The target was a SPOR domain-containing protein from Desulfovibrionales.

Target sequence: MHEKEAAGPGWWVLAQGGVLDESDFTAREAAREALLERVRRAGILVGENVWVWDLSGRAQLVLTTLPTLERARKLAQRLREKGLAIVVRREMPEGPTRR

Starting nanobody, numbered sequentially along the chain: QVQLVESGGGSVQAGGSLRLSCAASGSTLSTYVVGWFRQAPGKEREGVAALDPSGGRTYYANSVKGRFTVSLDNAKNTVYLQMNSLKPEDTALYYCAAVRVRGTNIITVDLFDYWGQGTQVTVSA

Modelled complex:
């Protein structure tokens, strides 16, 4: 297969979990761990955890970055069939580099 | 486009070792994430181990950690799966698979584009 690398940001495929309790750090960490466990139970090997922080207030784990929306949507559909809540969006220019 | 051919399967007693090979042609594997998957009769294909050469990252299913090692030989354009301390539960048809992505934190069947034909591993008690 010949794959052309696109210029600029790619497309994130994100697993989405429950709402993060803004007032409780331990509860937020438990919510993230619960999402990781759901992903693993779907038969998916997970490497480095890369989390997205946005206005949704939900746990969101970056699963993979794909070069086109078409490929991202195809993967998202297959992962949803495994019972995961999946969001596809443009990769953020500054990315999740927060501490 | 890449073509993948697995080899090295066979029968072995529990506790034994085998090394599987995945020889690639058509493209160099150093630009691909390469994974090993297995499928036992009546079960779904599952990820076993994988290597992303761009970051030097390796991935292992919990059931094989410490026993299996994935590696790449760039000169031979071949990925290996060294399997030690084999158990009857490791009996399966083993597949090599490859994909080119911009980055991944996951290994799952649905991510991979190219697949070999599989090589059988049978571990007797």
């Amino acid at each position: 297969m010949h794959e052309k690398e696109a210029a600029g940001p790619g497309w994130w495929v994100l697993a989405q979990g429950g709402v993060l309790d803004e007032s409780d750090f331990t509860a937020r960490e438990a919510a993230r761990e619960a999402l990781l466990e759901r992903v693993r139970r779907a038969g998916i090997l997970v490497g480095e955890n890369v989390w997205v922080w946005d206005l949704s207030g939900r746990a969101q784990l970056v699963l993979t970055t794909l070069p086109t929306l078409e490929r991202a949507r195809k993967l998202a559909q297959r992962l949803r069939e495994k019972g995961l809540a999946i969001v596809v969006r443009r990769e953020m220019p500054e990315g999740p580099t927060r501490r | 486009q890449v073509q993948l051919v697995e080899s090295g399967g066979g029968s072995v007693q529990a506790g034994g070792s085998l090394r599987l090979s995945c020889a690639a042609s058509g493209s160099t594997l150093s630009t691909y994430v390469v994974g090993w998957f297995r499928q036992a009769p009546g079960k779904e294909r599952e990820g076993v181990a994988a290597l992303d050469p761009s970051g030097g990252r390796t991935y292992y299913a919990n059931s094989v950690k410490g026993r299996f090692t994935v590696s790449l030989d760039n000169a031979k354009n071949t990925v290996y799966l060294q399997m030690n301390s084999l158990k009857p539960e490791d009996t399966a048809l083993y597949y090599c698979a490859a994909v080119r992505v911009r980055g991944t934190n996951i290994i799952t069947v649905d991510l991979f584009d190219y697949w070999g034909q599989g090589t059988q591993v049978t571990v007797s008690a």

All structures and binding changes here came from a computational model of the interface, and none was measured.

## Round 1: D52N and G103Y

Following D52N and G103Y, the complex showed improved predicted binding. The binder's Gly103, in CDR3, had held target Thr64 and Thr65 through backbone hydrogen bonds alone. Tyr103 kept those and laid its ring against target Val50, Val62 and Thr64, a largely nonpolar strand surface suited to an aromatic side chain. Position 52, in CDR2, made no lasting contact either way, so the tyrosine was the likelier contributor, although it was not tested alone. This variant became the working design.

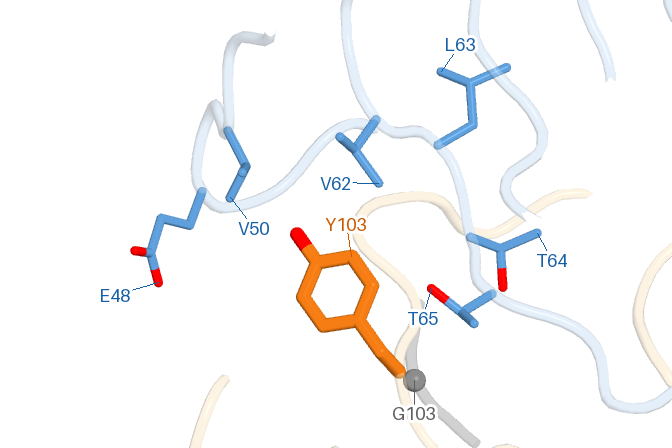
G103Y near target Val50, Val62, Thr64 and Thr65, with the old side chain in gray, the new one in orange and target residues in blue. Each close-up shows one of several predicted models, with close polar atoms joined by dashes; a bond that most other predictions lack is treated as absent in the text.

## Round 2: N105G, I106T and V109A

This CDR3 variant behaved as an improved binder in the model. Gly105 gave up the asparagine's side-chain contacts but made backbone hydrogen bonds with target Gly47, Glu48 and Leu63, so glycine's flexibility may have helped the main chains pair. Thr106 retained the isoleucine's contacts with target Ile44 and Leu63, reached Val46, and added a hydroxyl bond to the Leu63 backbone. Position 109 had no steady contact before or after. All three mutations were carried forward.

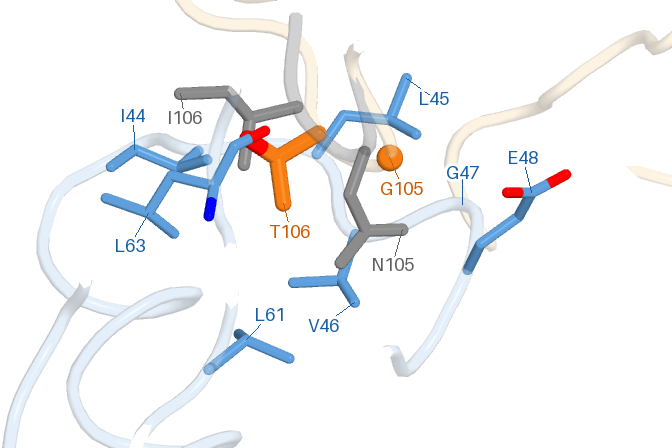
N105G and I106T near target Ile44, Val46, Gly47, Glu48 and Leu63.

## Round 3: Y59F, T106S and L111R

Versus the working design, this variant was probably a much weaker binder. The model could not place it reliably, so its new contacts were unknown. Chemically, Phe59 in CDR2 lacked the hydroxyl that had bonded to target Glu48, Ser106 had less nonpolar surface than threonine, and Arg111 put a charge where leucine had grazed target Leu66 and Leu75. Any of these could have mattered.

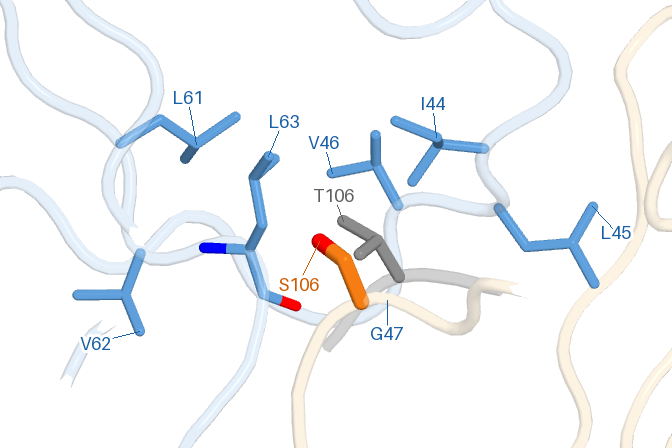
T106S near target Ile44, Val46 and Leu63.

## Round 4: R102S, G105Q and L111F

The way I see it, this set was a large predicted loss for binding. The binder's Arg102 had formed a salt bridge with target Glu5 and hydrogen bonds to the backbone of Ala6, Gly8 and Thr65, whereas Ser102 held nothing steadily. Gln105 lost the backbone bond to target Leu63 and leaned on Val50 and Val62, perhaps competing with binder Tyr103, which left Val62. Phe111 gained contact with target Leu66, apparently too little to compensate.

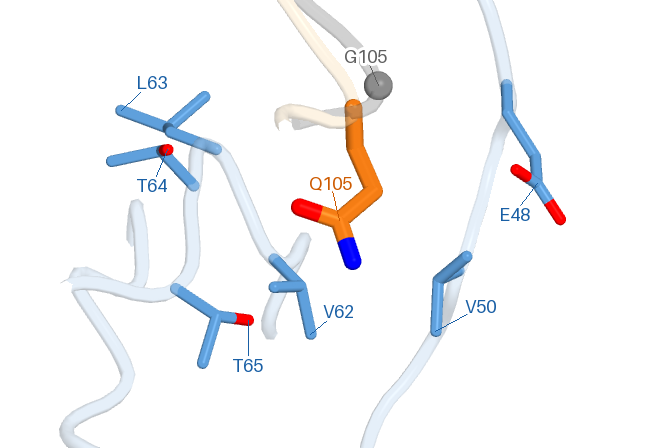
G105Q near target Glu48, Val50, Val62 and Leu63.

## Round 5: I107V and T108I

Following these CDR3 mutations, the modelled complex showed impaired binding. Val107 kept the backbone pairing with target Leu45 and also rested against it. Threonine at 108 had touched only target Ile44, while the greasier isoleucine also reached Leu63 and Leu75. Those local changes looked favorable and did not explain the result. The cost may have arisen further along the loop, where binder Arg100 lost target Arg71 and binder Arg102 lost Thr65.

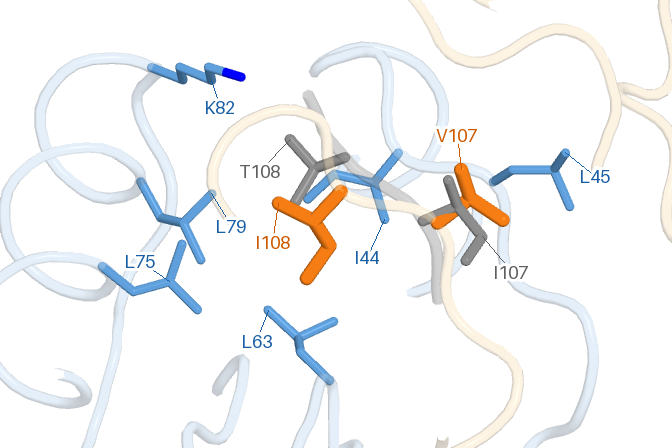
T108I and I107V near target Ile44, Leu45, Leu63 and Leu75.

## Round 6: Y59H and I107N

This variant behaved as a severely compromised binder in the prediction. His59 stayed against target Gly47 and Glu48, but traded the tyrosine's hydrogen bond to Glu48 for one to the Gly47 backbone. Asn107 preserved the main-chain pairing with target Leu45 while setting a polar amide against that leucine, plausibly a poor match. Binder Arg100 and Arg102 also lost hydrogen bonds.

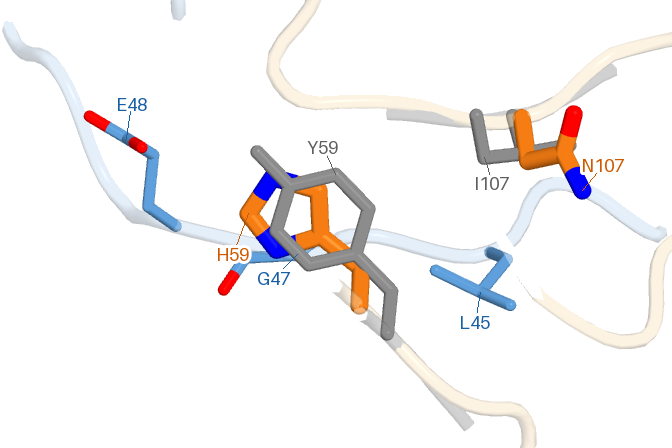
Y59H and I107N near target Leu45, Gly47 and Glu48.

## Round 7: G105N, T106I and T108S

Against the working design, this variant was predicted to bind far more weakly. It restored the starting residues at 105 and 106. Asn105 recovered side-chain contacts but lost glycine's main-chain pairing with target Glu48, and Ile106 had no hydroxyl to offer the Leu63 backbone. Ser108 still touched target Ile44, though without threonine's methyl group it had less nonpolar surface to bury.

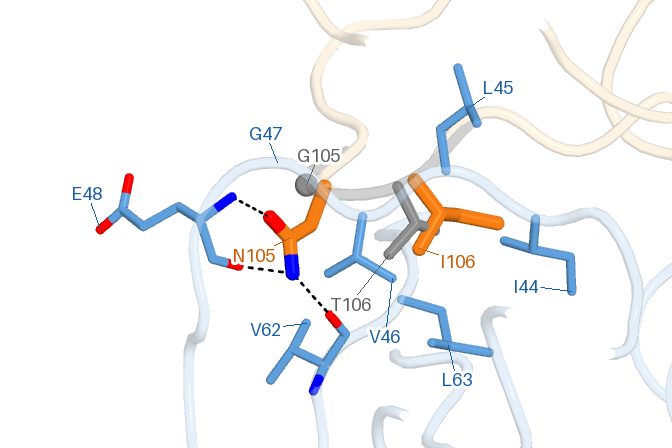
G105N and T106I near target Ile44, Gly47, Glu48 and Leu63.

## Round 8: T106M and I107V

To my eye, this pair was a computed loss for binding. Met106 touched target Ile44, Leu63 and Thr64, but gave up the threonine's contact with Val46 and its side-chain hydrogen bond to Leu63. A small polar group may have suited that exposed backbone better than a long nonpolar chain. Val107 remained paired with target Leu45 and, as in round 5, binder Arg100 and Arg102 lost backbone bonds.

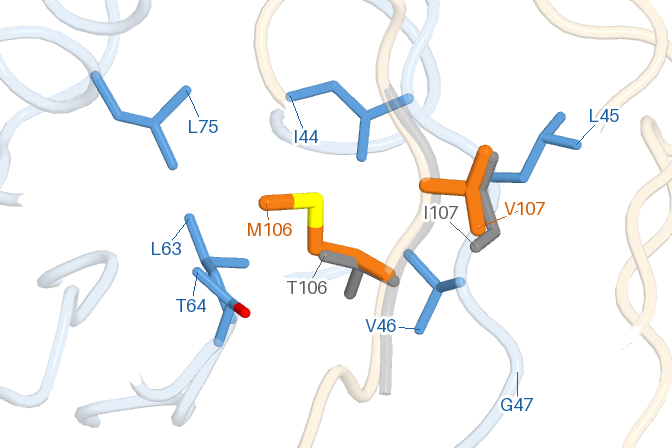
T106M and I107V near target Ile44, Leu45, Leu63 and Thr64.

## Round 9: R102Y and Y103S

Following R102Y and Y103S, predicted binding was badly impaired. Tyr102 only brushed target Pro67 and replaced none of the arginine's polar contacts. Ser103 was too small to cover target Val50 and Val62, and the backbone bonds to Thr64 and Thr65 disappeared too. An aromatic ring one position earlier did not seem to substitute for the one at 103.

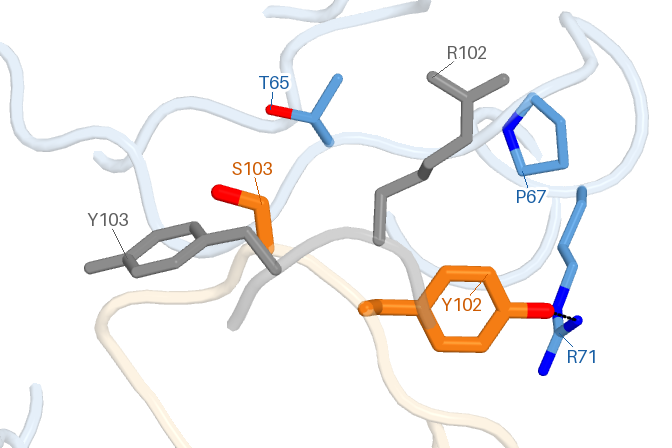
R102Y and Y103S near target Thr65, Pro67 and Arg71, with the old binder laid onto the new pose.

## Round 10: Y103W, D110N and D113T

In the model, this CDR3 variant behaved as a heavily compromised binder. No dependable complex emerged, which left only the old contacts to reason from. Neutralizing the binder's Asp110 and Asp113 removed the charges that had paired with target Lys82 and Arg71, respectively. Tryptophan may also have been too bulky for the tyrosine's place on the target strands.

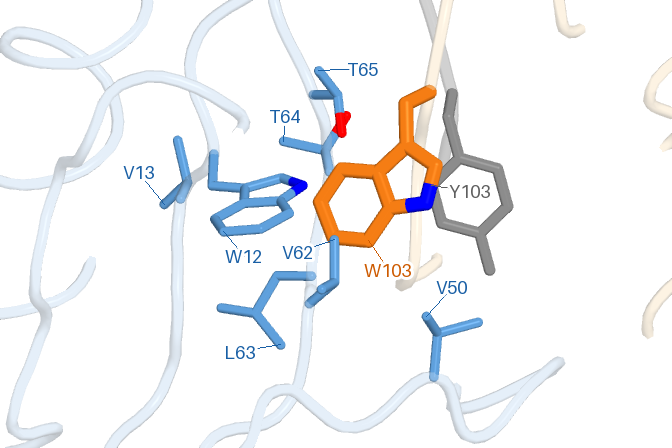
Y103W near target Val50, Val62 and Thr64, with the variant laid onto the earlier design's pose.

## Round 11: G105N and T106I

Compared with the working design, this variant was probably the weaker binder. Asn105 again lost main-chain pairing with target Glu48, and Ile106 lacked the hydroxyl bond to Leu63. Since Ala109 remained, this supported the Gly105 and Thr106 pair as a contributor in round 2, without separating the two. The drop was milder than in round 7, which differed only by T108S, suggesting that serine there had carried its own cost.

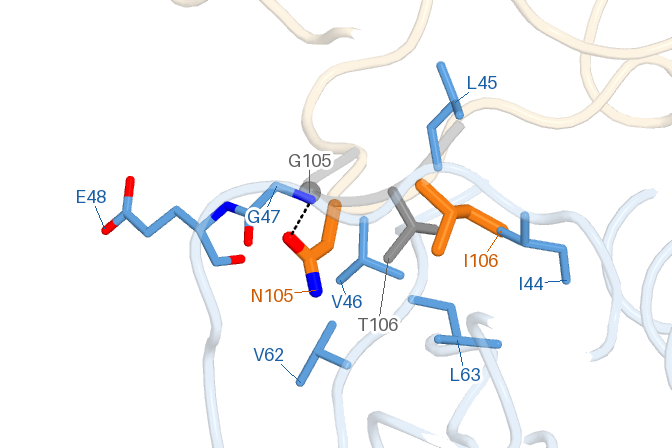
G105N and T106I beside target Val46, Gly47, Glu48 and Leu63.

## Round 12: Y59H, V101I and Y114F

As I read the prediction, these mutations were a major loss for binding. His59 touched target Gly47 but no longer engaged Glu48. In CDR3, Val101 had sat against target Leu66, while the larger Ile101 only skimmed it, and the neighboring binder Arg100 and Arg102 lost hydrogen bonds. Position 114 had hardly been involved, so the other two mutations were the likelier causes.

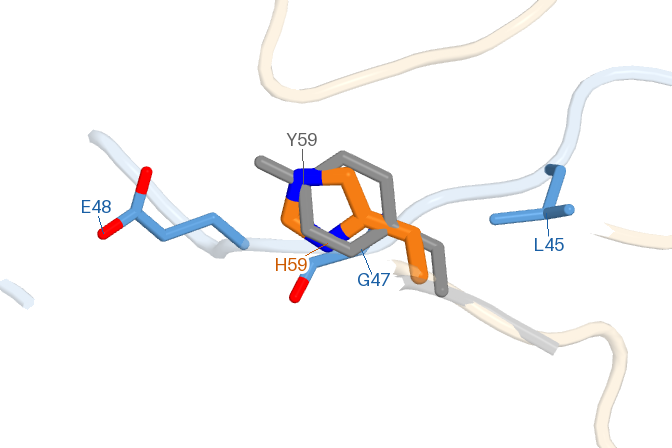
Y59H near target Leu45, Gly47 and Glu48.

## Round 13: G105T and D110N

Following this pair of mutations, the complex showed sharply impaired binding in the model. Its geometry was too uncertain to assign contacts. A branched threonine may have disturbed the close backbone pairing of binder Gly105 with target Gly47, Glu48 and Leu63. Asn110 also lacked the charge needed for the salt bridge to target Lys82.

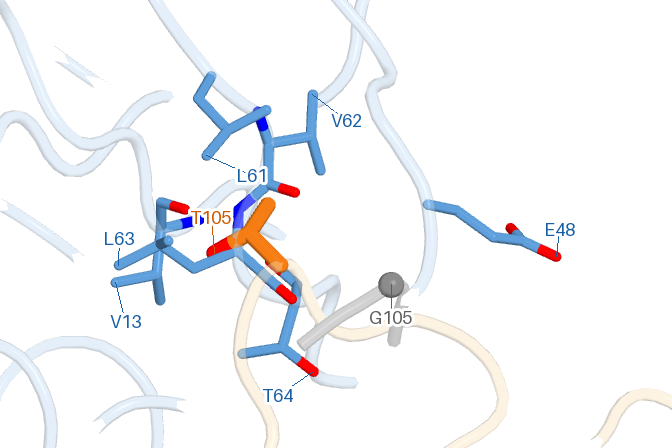
G105T near target Glu48, Val62 and Leu63, with the variant laid onto the earlier design's pose.

## Round 14: Y59G, R100Y and D110R

This variant was predicted to behave as a far poorer binder. Again, no trustworthy binding mode was found. Gly59 removed the ring that had lain on target Gly47 and Glu48, and Tyr100 replaced a residue whose backbone had bonded to Arg71. Arg110 reversed the binder's charge beside target Arg78 and Lys82, where repulsion would be expected.

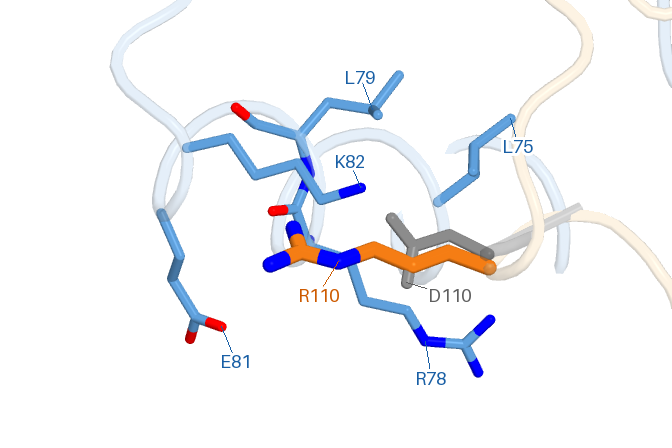
D110R near target Arg78 and Lys82, with the variant laid onto the earlier design's pose.

## Round 15: T104D and T108I

Versus the working design, this variant was probably the stronger binder. Ile108 extended the threonine's contact with target Ile44 to Leu63, a natural fit for that hydrophobic patch. Binder Tyr103 also gained Leu63, and Tyr59 moved from target Glu48 to Leu45. Asp104, however, lost the threonine's hydrogen bonds to target Leu63 and Thr64 and sat near the similarly charged Glu48, so its contacts did not explain the gain.

Better hydrophobic packing seemed the likeliest reason, but T108I had also been part of a weaker variant in round 5 and was never tested alone. Both mutations entered the working design.

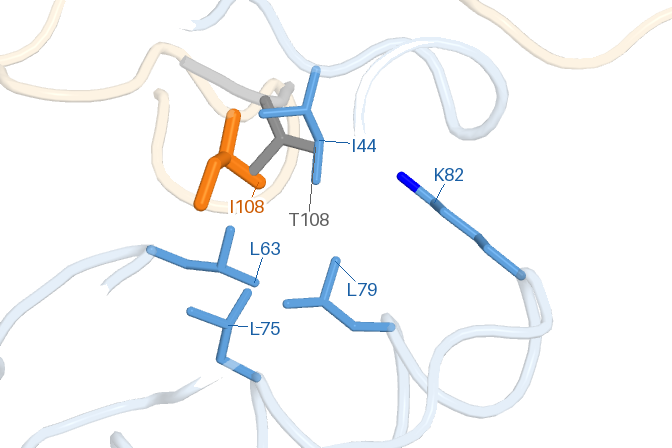
T108I near target Ile44, Leu63 and Leu75.

## Round 16: T106I and I108V

My take is that this pair was a large modelled loss for binding. Ile106 touched target Ile44 and Leu63 and paired with the Leu63 main chain, but lacked threonine's hydroxyl bond. The shorter Val108 kept Ile44 and no longer reached Leu63. Binder Gly105 also lost its bond to target Glu48, and binder Asp110 its salt bridge to Lys82, hinting that the loop had settled differently.

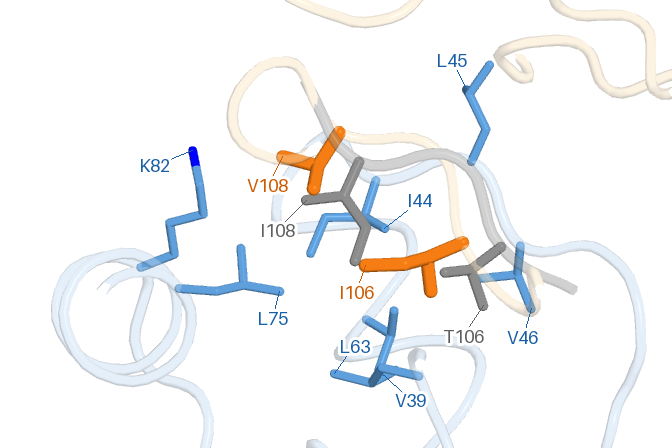
T106I and I108V near target Ile44, Leu63 and Lys82.

## Round 17: R57E and I107V

Following R57E and I107V, computed binding fell steeply. The binder's Arg57, in CDR2, had formed a salt bridge with target Glu48, whereas Glu57 carried the same charge as that partner and found no steady contact. Val107 kept the isoleucine's contacts with target Leu45, while binder Tyr103 lost Val62 and Leu63. The charge reversal was the obvious suspect, although every variant containing Val107 had scored below its parent.

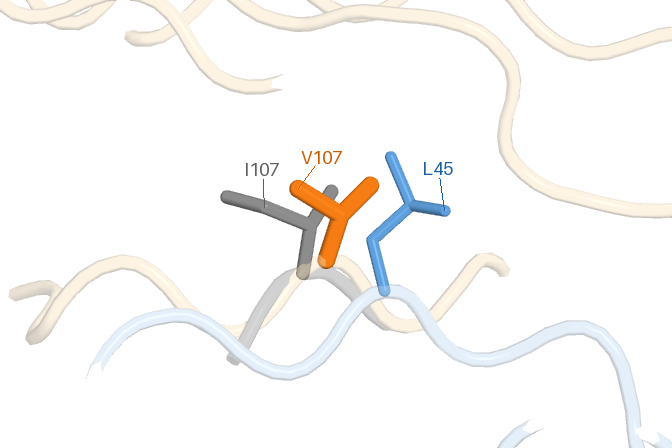
I107V beside target Leu45.

## Round 18: A50K and Y59T

This CDR2 variant behaved as a greatly compromised binder in the model. The binder's Ala50 had just grazed target Leu45, and the long, charged Lys50 found no partner. Thr59 scarcely reached Leu45, where the tyrosine had covered both it and target Gly47. The binder shifted on the target, and its Tyr103 came away from Val62 and Leu63. New contacts elsewhere apparently did not make up the difference.

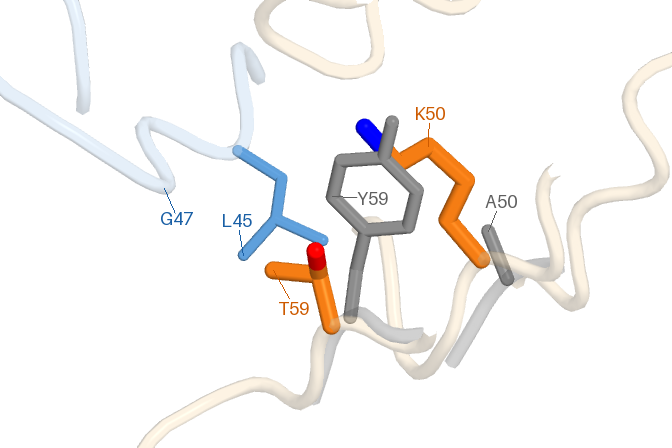
Y59T and A50K near target Leu45 and Gly47, with the old binder laid onto the new pose.

## Round 19: G105S and L111V

Relative to the working design, this variant was expected to be much the weaker binder. Ser105 gained a hydrogen bond to the target's Val62 backbone but lost main-chain pairing with Glu48. Leu111 had spanned target Thr64, Leu66 and Leu75, whereas the shorter valine reached only Leu75. Binder Tyr103 also lost Leu63 and Thr64, so thinner hydrophobic coverage plausibly contributed.

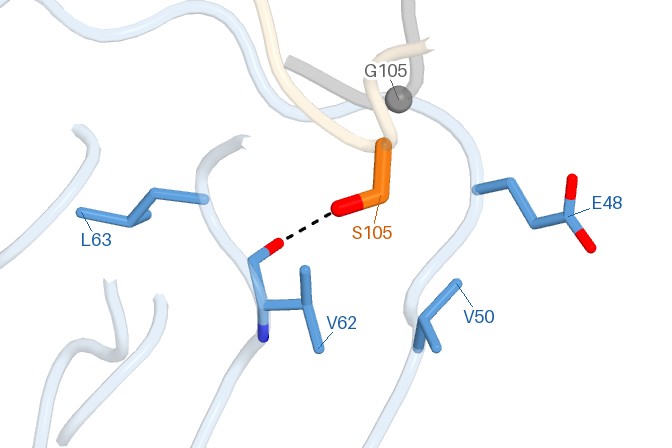
G105S near target Glu48, Val50, Val62 and Leu63.

## What the predictions favor

The best design was the one from round 15, carrying D52N, G103Y, T104D, N105G, I106T, T108I and V109A. It was predicted to bind far better than the starting nanobody, with a confidently modelled interface.

Final sequence: QVQLVESGGGSVQAGGSLRLSCAASGSTLSTYVVGWFRQAPGKEREGVAALNPSGGRTYYANSVKGRFTVSLDNAKNTVYLQMNSLKPEDTALYYCAAVRVRYDGTIIADLFDYWGQGTQVTVSA

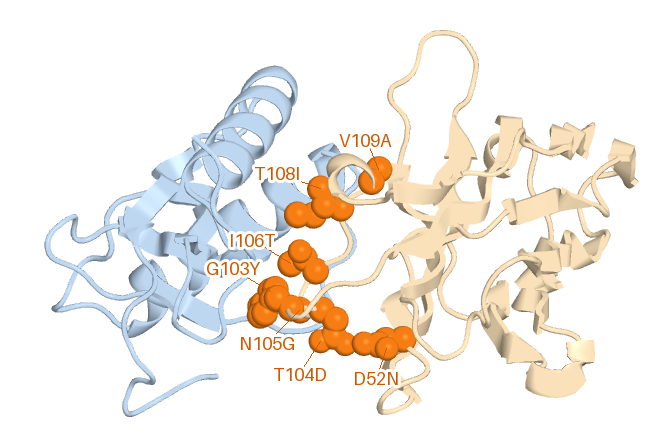
The whole final complex, with the target in pale blue, the binder in pale orange and side chains that differ from the start as orange spheres.

The predictions favored a CDR3 that hydrogen bonded to the backbone of the target's Leu45 to Glu48 loop and its Leu63 strand. That meant glycine at binder position 105, threonine with its hydroxyl at 106, and isoleucine at 107. Around this core, binder Tyr103 covered target Val50 and Val62 to Thr64, Ile108 covered Ile44 and Leu63, and Leu111 covered Thr64, Leu66 and Leu75. In CDR2, Tyr59 lay on target Leu45 and Gly47.

The model also favored complementary charges, with binder Arg57 facing target Glu48 and binder Asp110 facing Arg78 and Lys82. Binder Asp104 was an unexplained exception, and I would not take it as a rule.

Since mutations always came in groups, the warnings are inferences. On the binder, the predictions argued against any side chain at 105, losing the hydroxyl at 106, shrinking 107, 108 or 111, replacing Tyr59 or Tyr103, and removing or reversing the charges at 57 and 110.